# Side-chain substitutions in an antibody Fv against a bacterial toxin

The target was a bacterial toxin, or possibly one domain of it: MTGPEIEFEWDDAKSDACFEERGFDFEYAAQIFLGPVLQKPDDRKEYGEPRIRAAGLIEGIPFMVVYTVRGTCLRIISARKMHRKEWIKWQN

The starting Fv: VH: QVQLVQSGAEVKKPGASVKVSCKAFGYTFTDYYMHWVRQAPGQGLEWVGWINAGNGQTNYAQKFQGRVTMTRDTSISTAYMELSRLRSDDTAVYYCARAPMPFNILDIWGQGTMVTVSS VL: DIQMTQSPSSVSASVGDRVTIACRASESVVVMLNWYQQRPGKAPQLLIYAADTLQSGVPSRFSGSGSGTDFTLTINSLQPEDFATYYCQQGFSSPTTFGGGTKLEIK

Co-folded model of the target and the binder:
């Protein structure tokens, strides 16, 4: 691949905790980026670094991934399934 | 060597349709989006839409919704853009450009296809 | 839709000069802002992606900066081959949108 190299990273303990609590890890959740995502800046509070909320589908099921950009890497901070009402609201 | 090679120039009359092809070389075609961007003479860049080469999903700019169709043939690594009901203000160079996700980064561009619409 | 505004629309400069081109988004695109160079008669080429990361093969005299809504492309020590039109493009929100372009003319 000769284009931009975009890689994912995350805190392994947070990914493992997500797997234990929710049934999927951050590697699984990163699959939303294989298709179109709807994104908003995550300015719900000041984080010291820019955060982004991305909503996308994995096998038809909506997920929310919060991440930050670090150079050429996307650092996943958190991930969860979205409720159907929430997903519909993000379409607008 | 990664490259995109587009079909040749077209001259059309108003009301006709045009189909421009974009053949990909040197990379896994189905791993990327293919965008289409046009440029009227002396004007800036205008996004037309994209197709996901892997699954065929499309997204069109509102201005072109209902007149543009983007398709691809994965067996020959080729994307297509068809624009119908042509008008004189559709005269432009039409570019294909690939993008990895998620930034919509147009890292490789085709050479462009001039489409001229005149009576 | 996110509107992208470039300034100036054109600039005339000499070889060796430092040139700065501004791009403003109507709402935050965080760092998902790309820059393209288009030489006369040619297709655009990617220069910078993610606001500040140079594409492979781009000379180090090019640099990008900014985040949120305000972004800058800088060319240090302008060369004759830098005569071109420059476009910014936000990749954050669909539809992706381009600035109106900045034509750089060499005196």

All structures and effects on binding were predicted by computer rather than measured.

## Light CDR3 and the target's strands and loops

Round 1 tested light Phe92→His (numbered sequentially along each chain), and the variant's predicted affinity decreased. In the starting design, the first incumbent, Phe92 lay against target strand residues Gln39, Lys40, Pro41 and Ile52, and its backbone hydrogen-bonded to Gln39. The variant could not be placed reliably on the target. Histidine offers the same backbone, so its smaller, more polar ring was the likely problem.

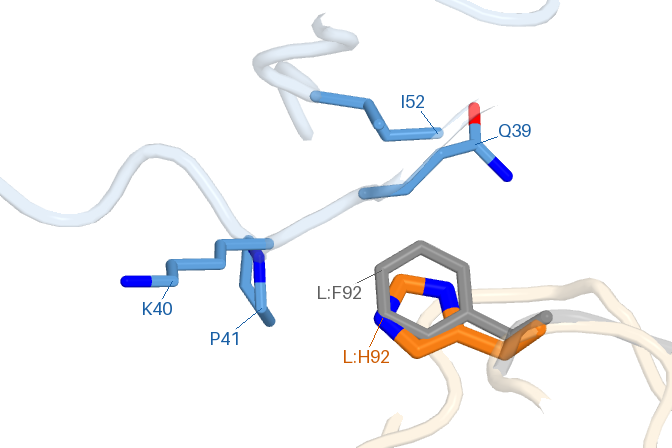
Light Phe92→His overlaid on the incumbent's pose, with the old side chain gray, the new one orange, and target Gln39, Lys40, Pro41 and Ile52 blue. Only one of the repeated predictions is pictured each time, with dashes for its possible hydrogen bonds; some don't hold up in repeat predictions, and the text doesn't count them.

Round 2 paired heavy Tyr33→Ile with light Phe92→Trp, and modelled binding suffered. Tyr33 had hydrogen-bonded to the backbone of target Gly35, which an isoleucine side chain cannot do, while tryptophan may have been too bulky for the site of Phe92. No dependable structure emerged, and either substitution could have been responsible.

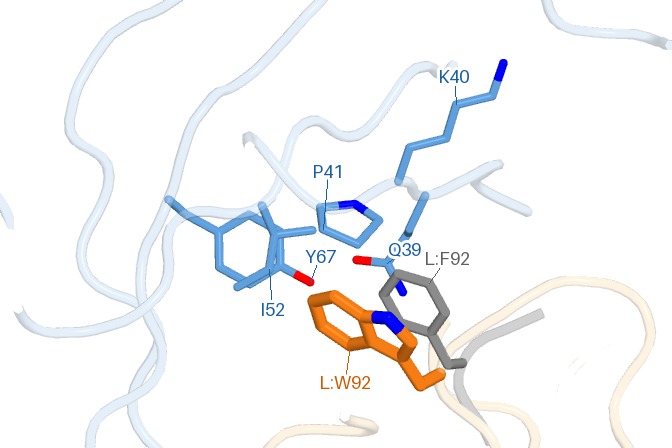
Light Phe92→Trp with target Gln39, Lys40, Pro41, Ile52 and Tyr67.

After heavy Gln57→Trp and light Val30→Ile in round 3, the binder was expected to roughly match the incumbent in affinity. Gln57 had only grazed target Pro36, whereas Trp57 rested on target Leu34 and Gly35. Ile30 kept valine's partners, target Pro41, Pro50 and Ile52. Elsewhere, heavy Trp50 gained contact with target Gly35, and heavy Asp107 lost target Gly3. The added bulk brought no net benefit, and neither substitution was kept.

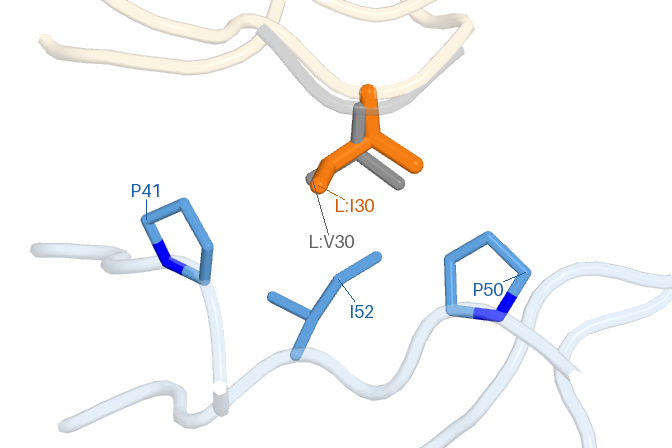
Light Val30→Ile with target Pro41, Pro50 and Ile52.

Round 4 combined heavy Met101→Asn with light Phe92→Asn, and computed affinity for the target fell. Met101 had leaned on Phe33 and Leu34 of a target helix, so both substitutions put a short amide where a hydrophobic side chain had been packing. Burying amides without hydrogen-bond partners is costly, a plausible explanation, although the variant's binding mode was uncertain.

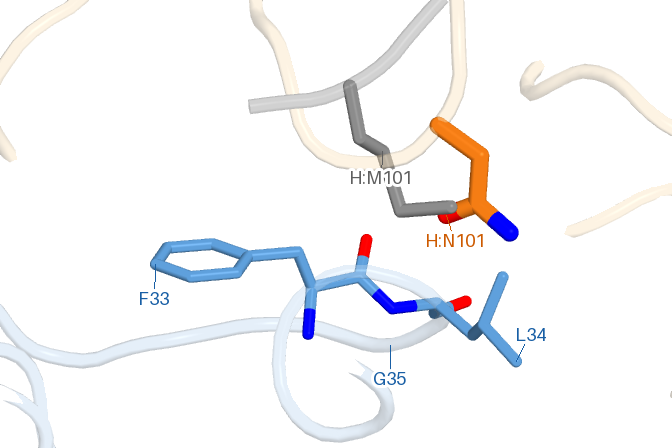
Heavy Met101→Asn overlaid on the incumbent's pose, with target Phe33, Leu34 and Gly35.

With heavy Asp107→Leu and light Phe92→Trp in round 5, binding was predicted to suffer. Asp107 had sat against target Gly3 and Pro4, and there was no trustworthy pose to show what leucine did there. Trp92 was shared with round 2 and therefore suspect, but it was not tested alone. The starting design remained the incumbent.

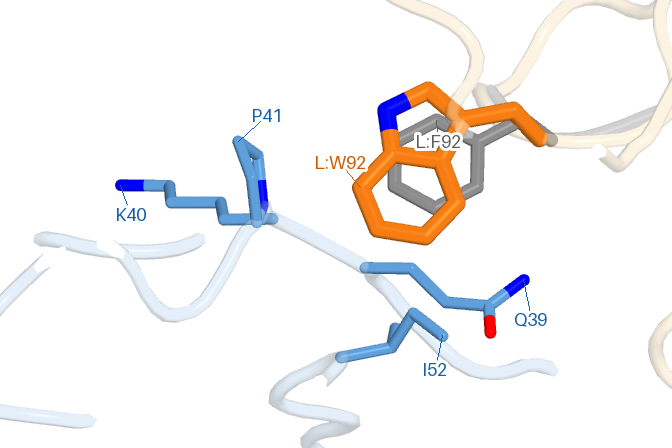
Light Phe92→Trp with target Gln39, Lys40, Pro41 and Ile52.

## Light CDR1 and the heavy-chain loops

After light Met32→Leu in round 6, the binder showed a predicted gain in affinity and became the incumbent. Methionine had contacted target Ile52 and Tyr67, while leucine retained only Ile52, so broader contact did not explain the gain. Leucine is branched and less flexible, and it may have settled against the hydrophobic strand surface with less loss of freedom.

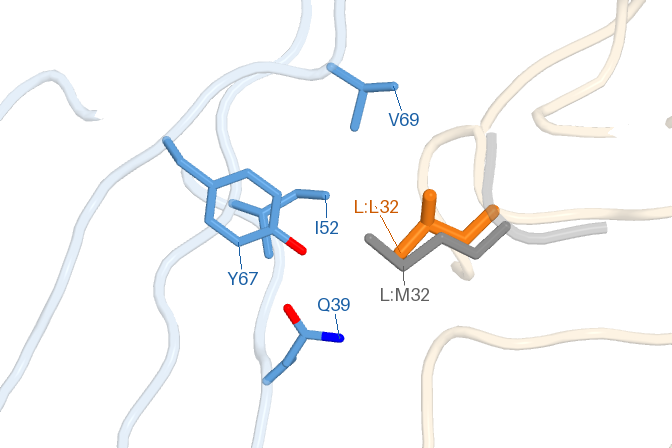
Light Met32→Leu with target Gln39, Ile52, Tyr67 and Val69.

Round 7 introduced heavy Asn104→Phe in CDR3, and the variant's modelled affinity increased. Neither residue made a consistent contact with the target at this stage, leaving the result without a direct explanation. The ring may have helped shape a loop already rich in hydrophobic residues. Phe104 was carried forward alongside light Leu32.

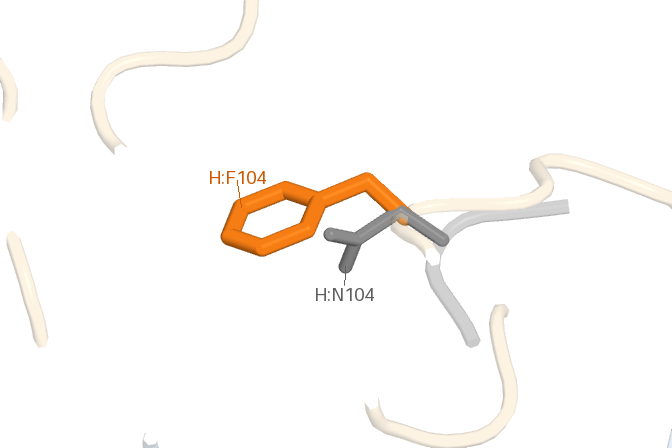
Heavy Asn104→Phe, with no target residue near enough to draw.

In round 8, heavy Asp31→Tyr and heavy Tyr32→Gln left predicted binding essentially unaffected. Neither original CDR1 residue had engaged the target steadily. Afterwards, Tyr31 merely brushed target Met1 and Gln32 still lacked a partner, as would fit tolerant positions at the rim of the interface. The incumbent stayed as it was.

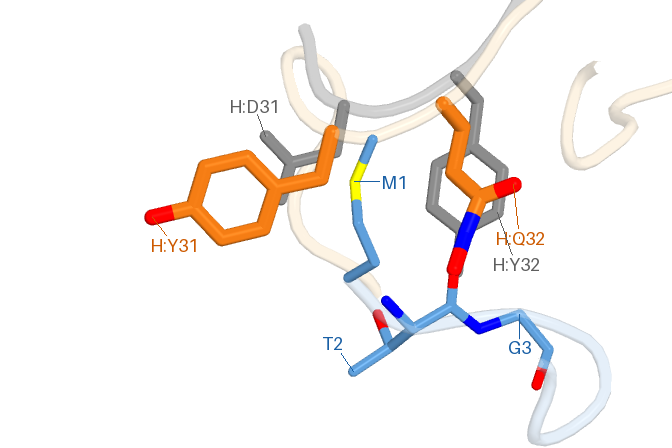
Heavy Asp31→Tyr and Tyr32→Gln with target Met1, Thr2 and Gly3.

After heavy Pro100→Gly in round 9, the binder was expected to lose affinity relative to the incumbent. Proline had rested against Ile6 in the target's N-terminal loop, and glycine, having no side chain, gave up that contact. Exchanging the most constrained residue for the most flexible may also have loosened CDR3. Proline was retained.

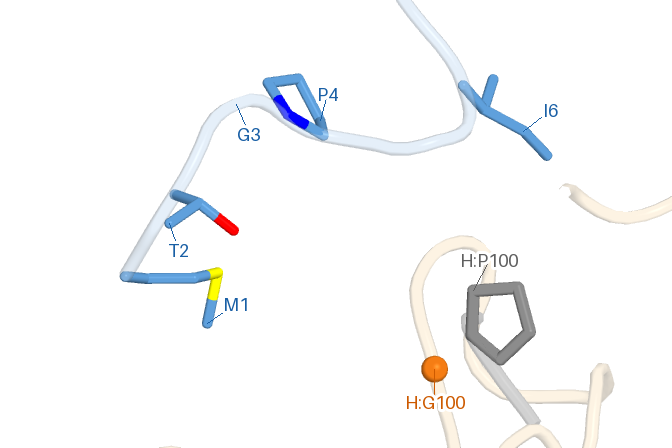
Heavy Pro100→Gly with target Met1, Thr2, Gly3, Pro4 and Ile6.

Round 10 joined heavy Pro100→Met to light Phe92→Ser, and computed affinity decreased sharply. The variant had no well-defined pose and was set aside. Methionine removed proline's constraint next to target Ile6, while serine was probably too small and polar to cover the patch around target Pro41 and Ile52. Both positions had been sensitive to single substitutions, so both may have contributed.

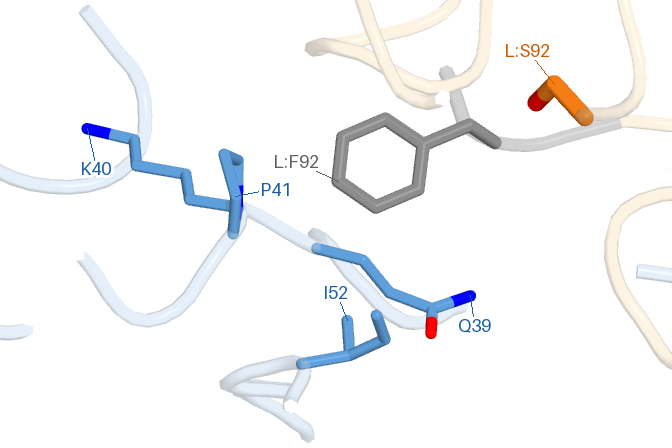
Light Phe92→Ser with target Gln39, Lys40, Pro41 and Ile52.

## Around the target's helix and N-terminal loop

With heavy Met101→Leu and light Tyr49→Ile in round 11, predicted binding improved. In the incumbent, Met101 only skimmed target Ile6, Phe33 and Leu34, whereas Leu101 settled against Leu34. In the light framework, Ile49 preserved tyrosine's contacts with target Pro4 and Thr72, and nearby light Thr53 newly reached target Gly71. Compact aliphatic side chains may have allowed a closer fit, though neither substitution could be credited alone. Both entered the incumbent.

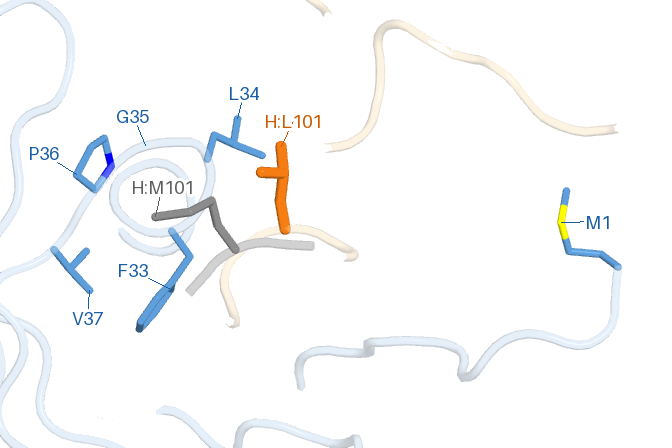
Heavy Met101→Leu with target Met1, Phe33, Leu34, Gly35, Pro36 and Val37.

After heavy Gly26→Trp in round 12, the binder showed a computed gain in affinity over the incumbent. This CDR1 position had no stable target contact before or after. The differences appeared in CDR3, where heavy Phe103 picked up target Val37 and heavy Phe104 picked up target Ile6. This suggested an indirect effect on how the heavy loops sat, and Trp26 was kept.

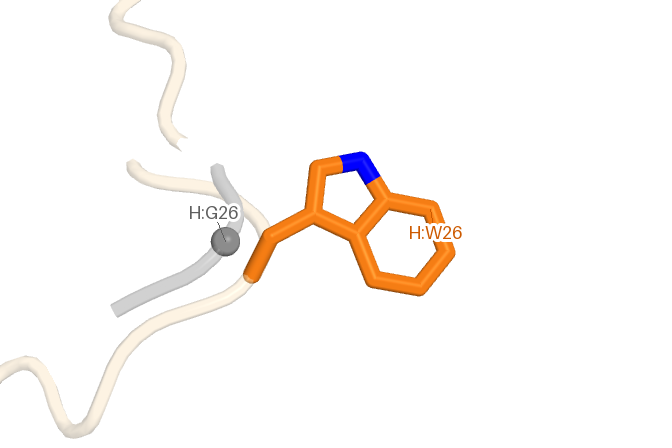
Heavy Gly26→Trp, with no target residue near enough to draw.

Round 13 tested heavy Tyr33→Asn, and the variant's predicted affinity dropped. By now Tyr33 both lay against target Leu34 and hydrogen-bonded to its backbone. Asparagine did neither, presumably because it was too short. The effects spread to CDR3: heavy Leu101 lost the contacts it then had with target Ile6 and Phe33, and heavy Phe103 traded target Val37 for Leu74. Tyrosine, which seemed to help position that loop, stayed.

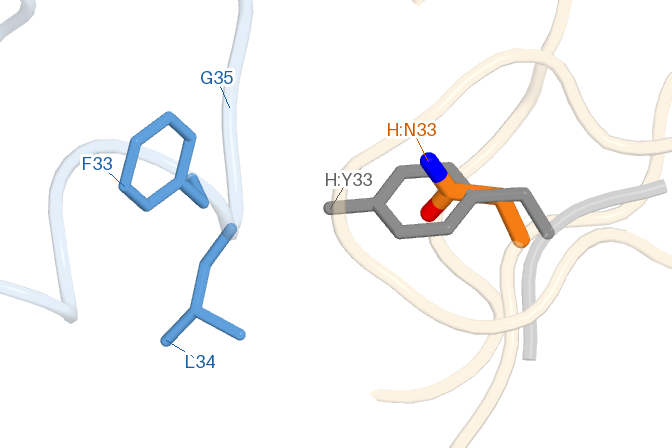
Heavy Tyr33→Asn with target Phe33, Leu34 and Gly35.

In round 14, heavy Ile105→Val and heavy Ile108→Tyr left modelled binding about the same. Ile105 had made glancing contact with target Pro4 and Ile6, which valine lost. Ile108 had scarcely reached target Gly3, whereas Tyr108 lay against target Thr2 and Gly3 and hydrogen-bonded to their backbones. The substitutions may have offset each other, or the new bonds may only have replaced bonds to water. Neither was adopted.

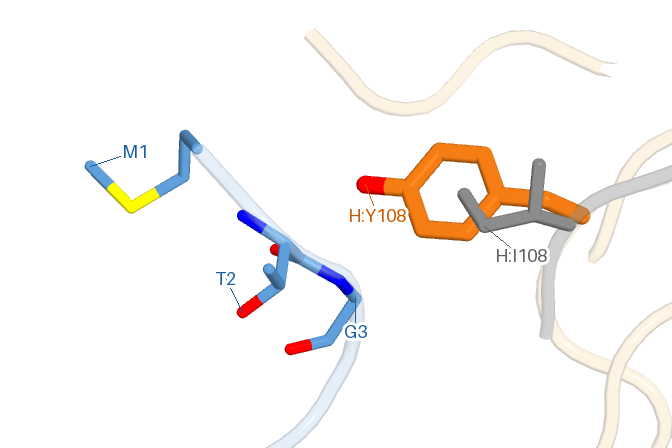
Heavy Ile108→Tyr with target Met1, Thr2 and Gly3.

After heavy Ile108→Leu in round 15, the binder showed a predicted loss of affinity, and isoleucine was retained. Leucine gave up the faint contact with target Gly3, which seemed too little to explain the result. The side chain's shape may have mattered to packing at the base of CDR3, although tyrosine had been tolerated there in combination with heavy Val105.

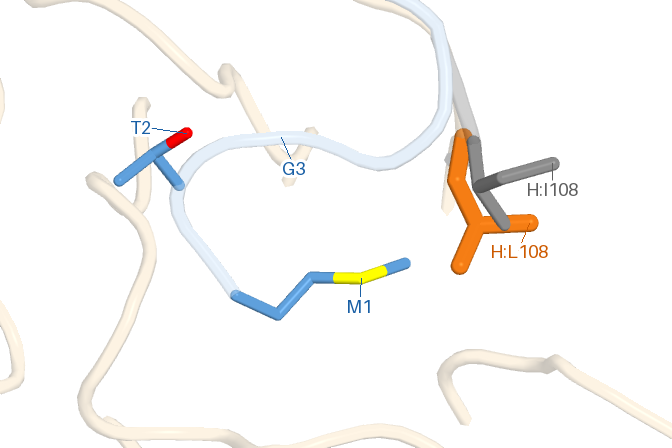
Heavy Ile108→Leu with target Met1, Thr2 and Gly3.

## The light chain at target Pro41 and Ile52

Round 16 tested light Phe92→Gln, and the variant's computed affinity fell steeply. No reliable complex was obtained to compare with phenylalanine's coverage of target Gln39, Lys40, Pro41 and Ile52. A flexible amide presumably replaced a flat, nonpolar ring poorly, in keeping with the loss predicted for histidine. Phe92 remained.

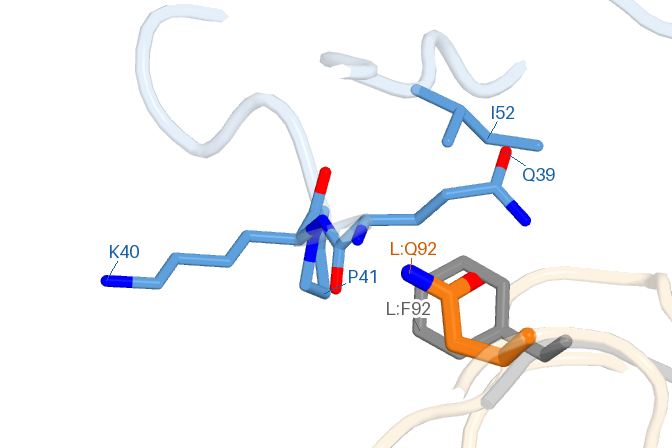
Light Phe92→Gln with target Gln39, Lys40, Pro41 and Ile52.

With light Val30→Phe in round 17, predicted binding suffered severely. Valine had nestled against target Pro41, Pro50 and Ile52, and the variant's position on the target was unresolved. Since isoleucine had preserved those contacts in round 3, the site probably had room for an extra carbon but not for an aromatic ring. The incumbent was unchanged.

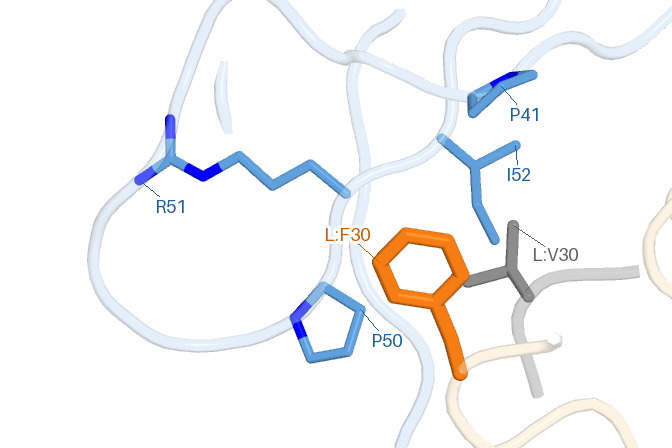
Light Val30→Phe with target Pro41, Pro50, Arg51 and Ile52.

## The interface as a whole

The best design was the incumbent from round 12, carrying heavy Gly26→Trp, Met101→Leu and Asn104→Phe with light Met32→Leu and Tyr49→Ile. It was predicted to bind far better than the start, and its interface was modelled with confidence.

Its sequence: VH: QVQLVQSGAEVKKPGASVKVSCKAFWYTFTDYYMHWVRQAPGQGLEWVGWINAGNGQTNYAQKFQGRVTMTRDTSISTAYMELSRLRSDDTAVYYCARAPLPFFILDIWGQGTMVTVSS VL: DIQMTQSPSSVSASVGDRVTIACRASESVVVLLNWYQQRPGKAPQLLIIAADTLQSGVPSRFSGSGSGTDFTLTINSLQPEDFATYYCQQGFSSPTTFGGGTKLEIK

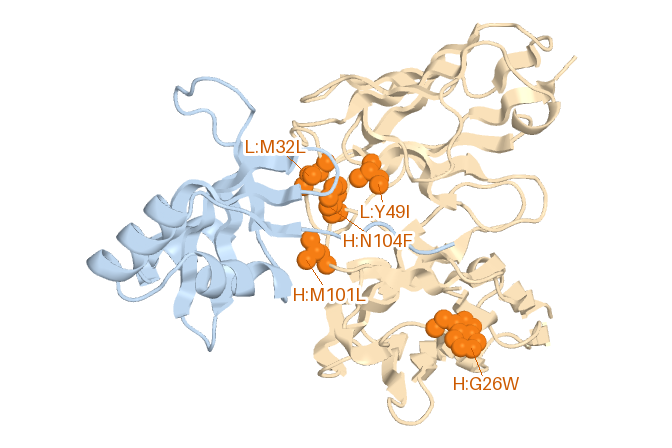
The whole final complex, with the target pale blue, the binder pale orange and the side chains that differ from the start as orange spheres.

The predictions favored a largely hydrophobic binder with closely fitted side chains. On the target's strands, they called for phenylalanine at light 92, with its backbone bonded to target Gln39, a small branched residue at light 30, and leucine at light 32 against target Ile52 and Val69. At the target's helix, they favored heavy Tyr33, long enough both to pack and to hydrogen-bond.

In heavy CDR3, the preferred arrangement was a rigid Pro100 followed by nonpolar Leu101, Pro102, Phe103 and Phe104, together covering target Ile6, Phe33, Gly35, Val37 and Val69. Heavy Asp107 and light Ile49 met target Pro4, although Ile49 and Leu101 were supported only as a pair. Tryptophan was preferred to glycine at heavy 26, and isoleucine to leucine at heavy 108, despite little or no direct contact.

The predictions argued against polar residues at light 92, and less certainly against tryptophan there. They also disfavored a bulky ring at light 30, glycine at heavy 100 and a short side chain at heavy 33. Variants that added aromatic contacts at heavy 31, 57 or 108 brought no predicted advantage, so fit appeared to matter more to this target than extra contact.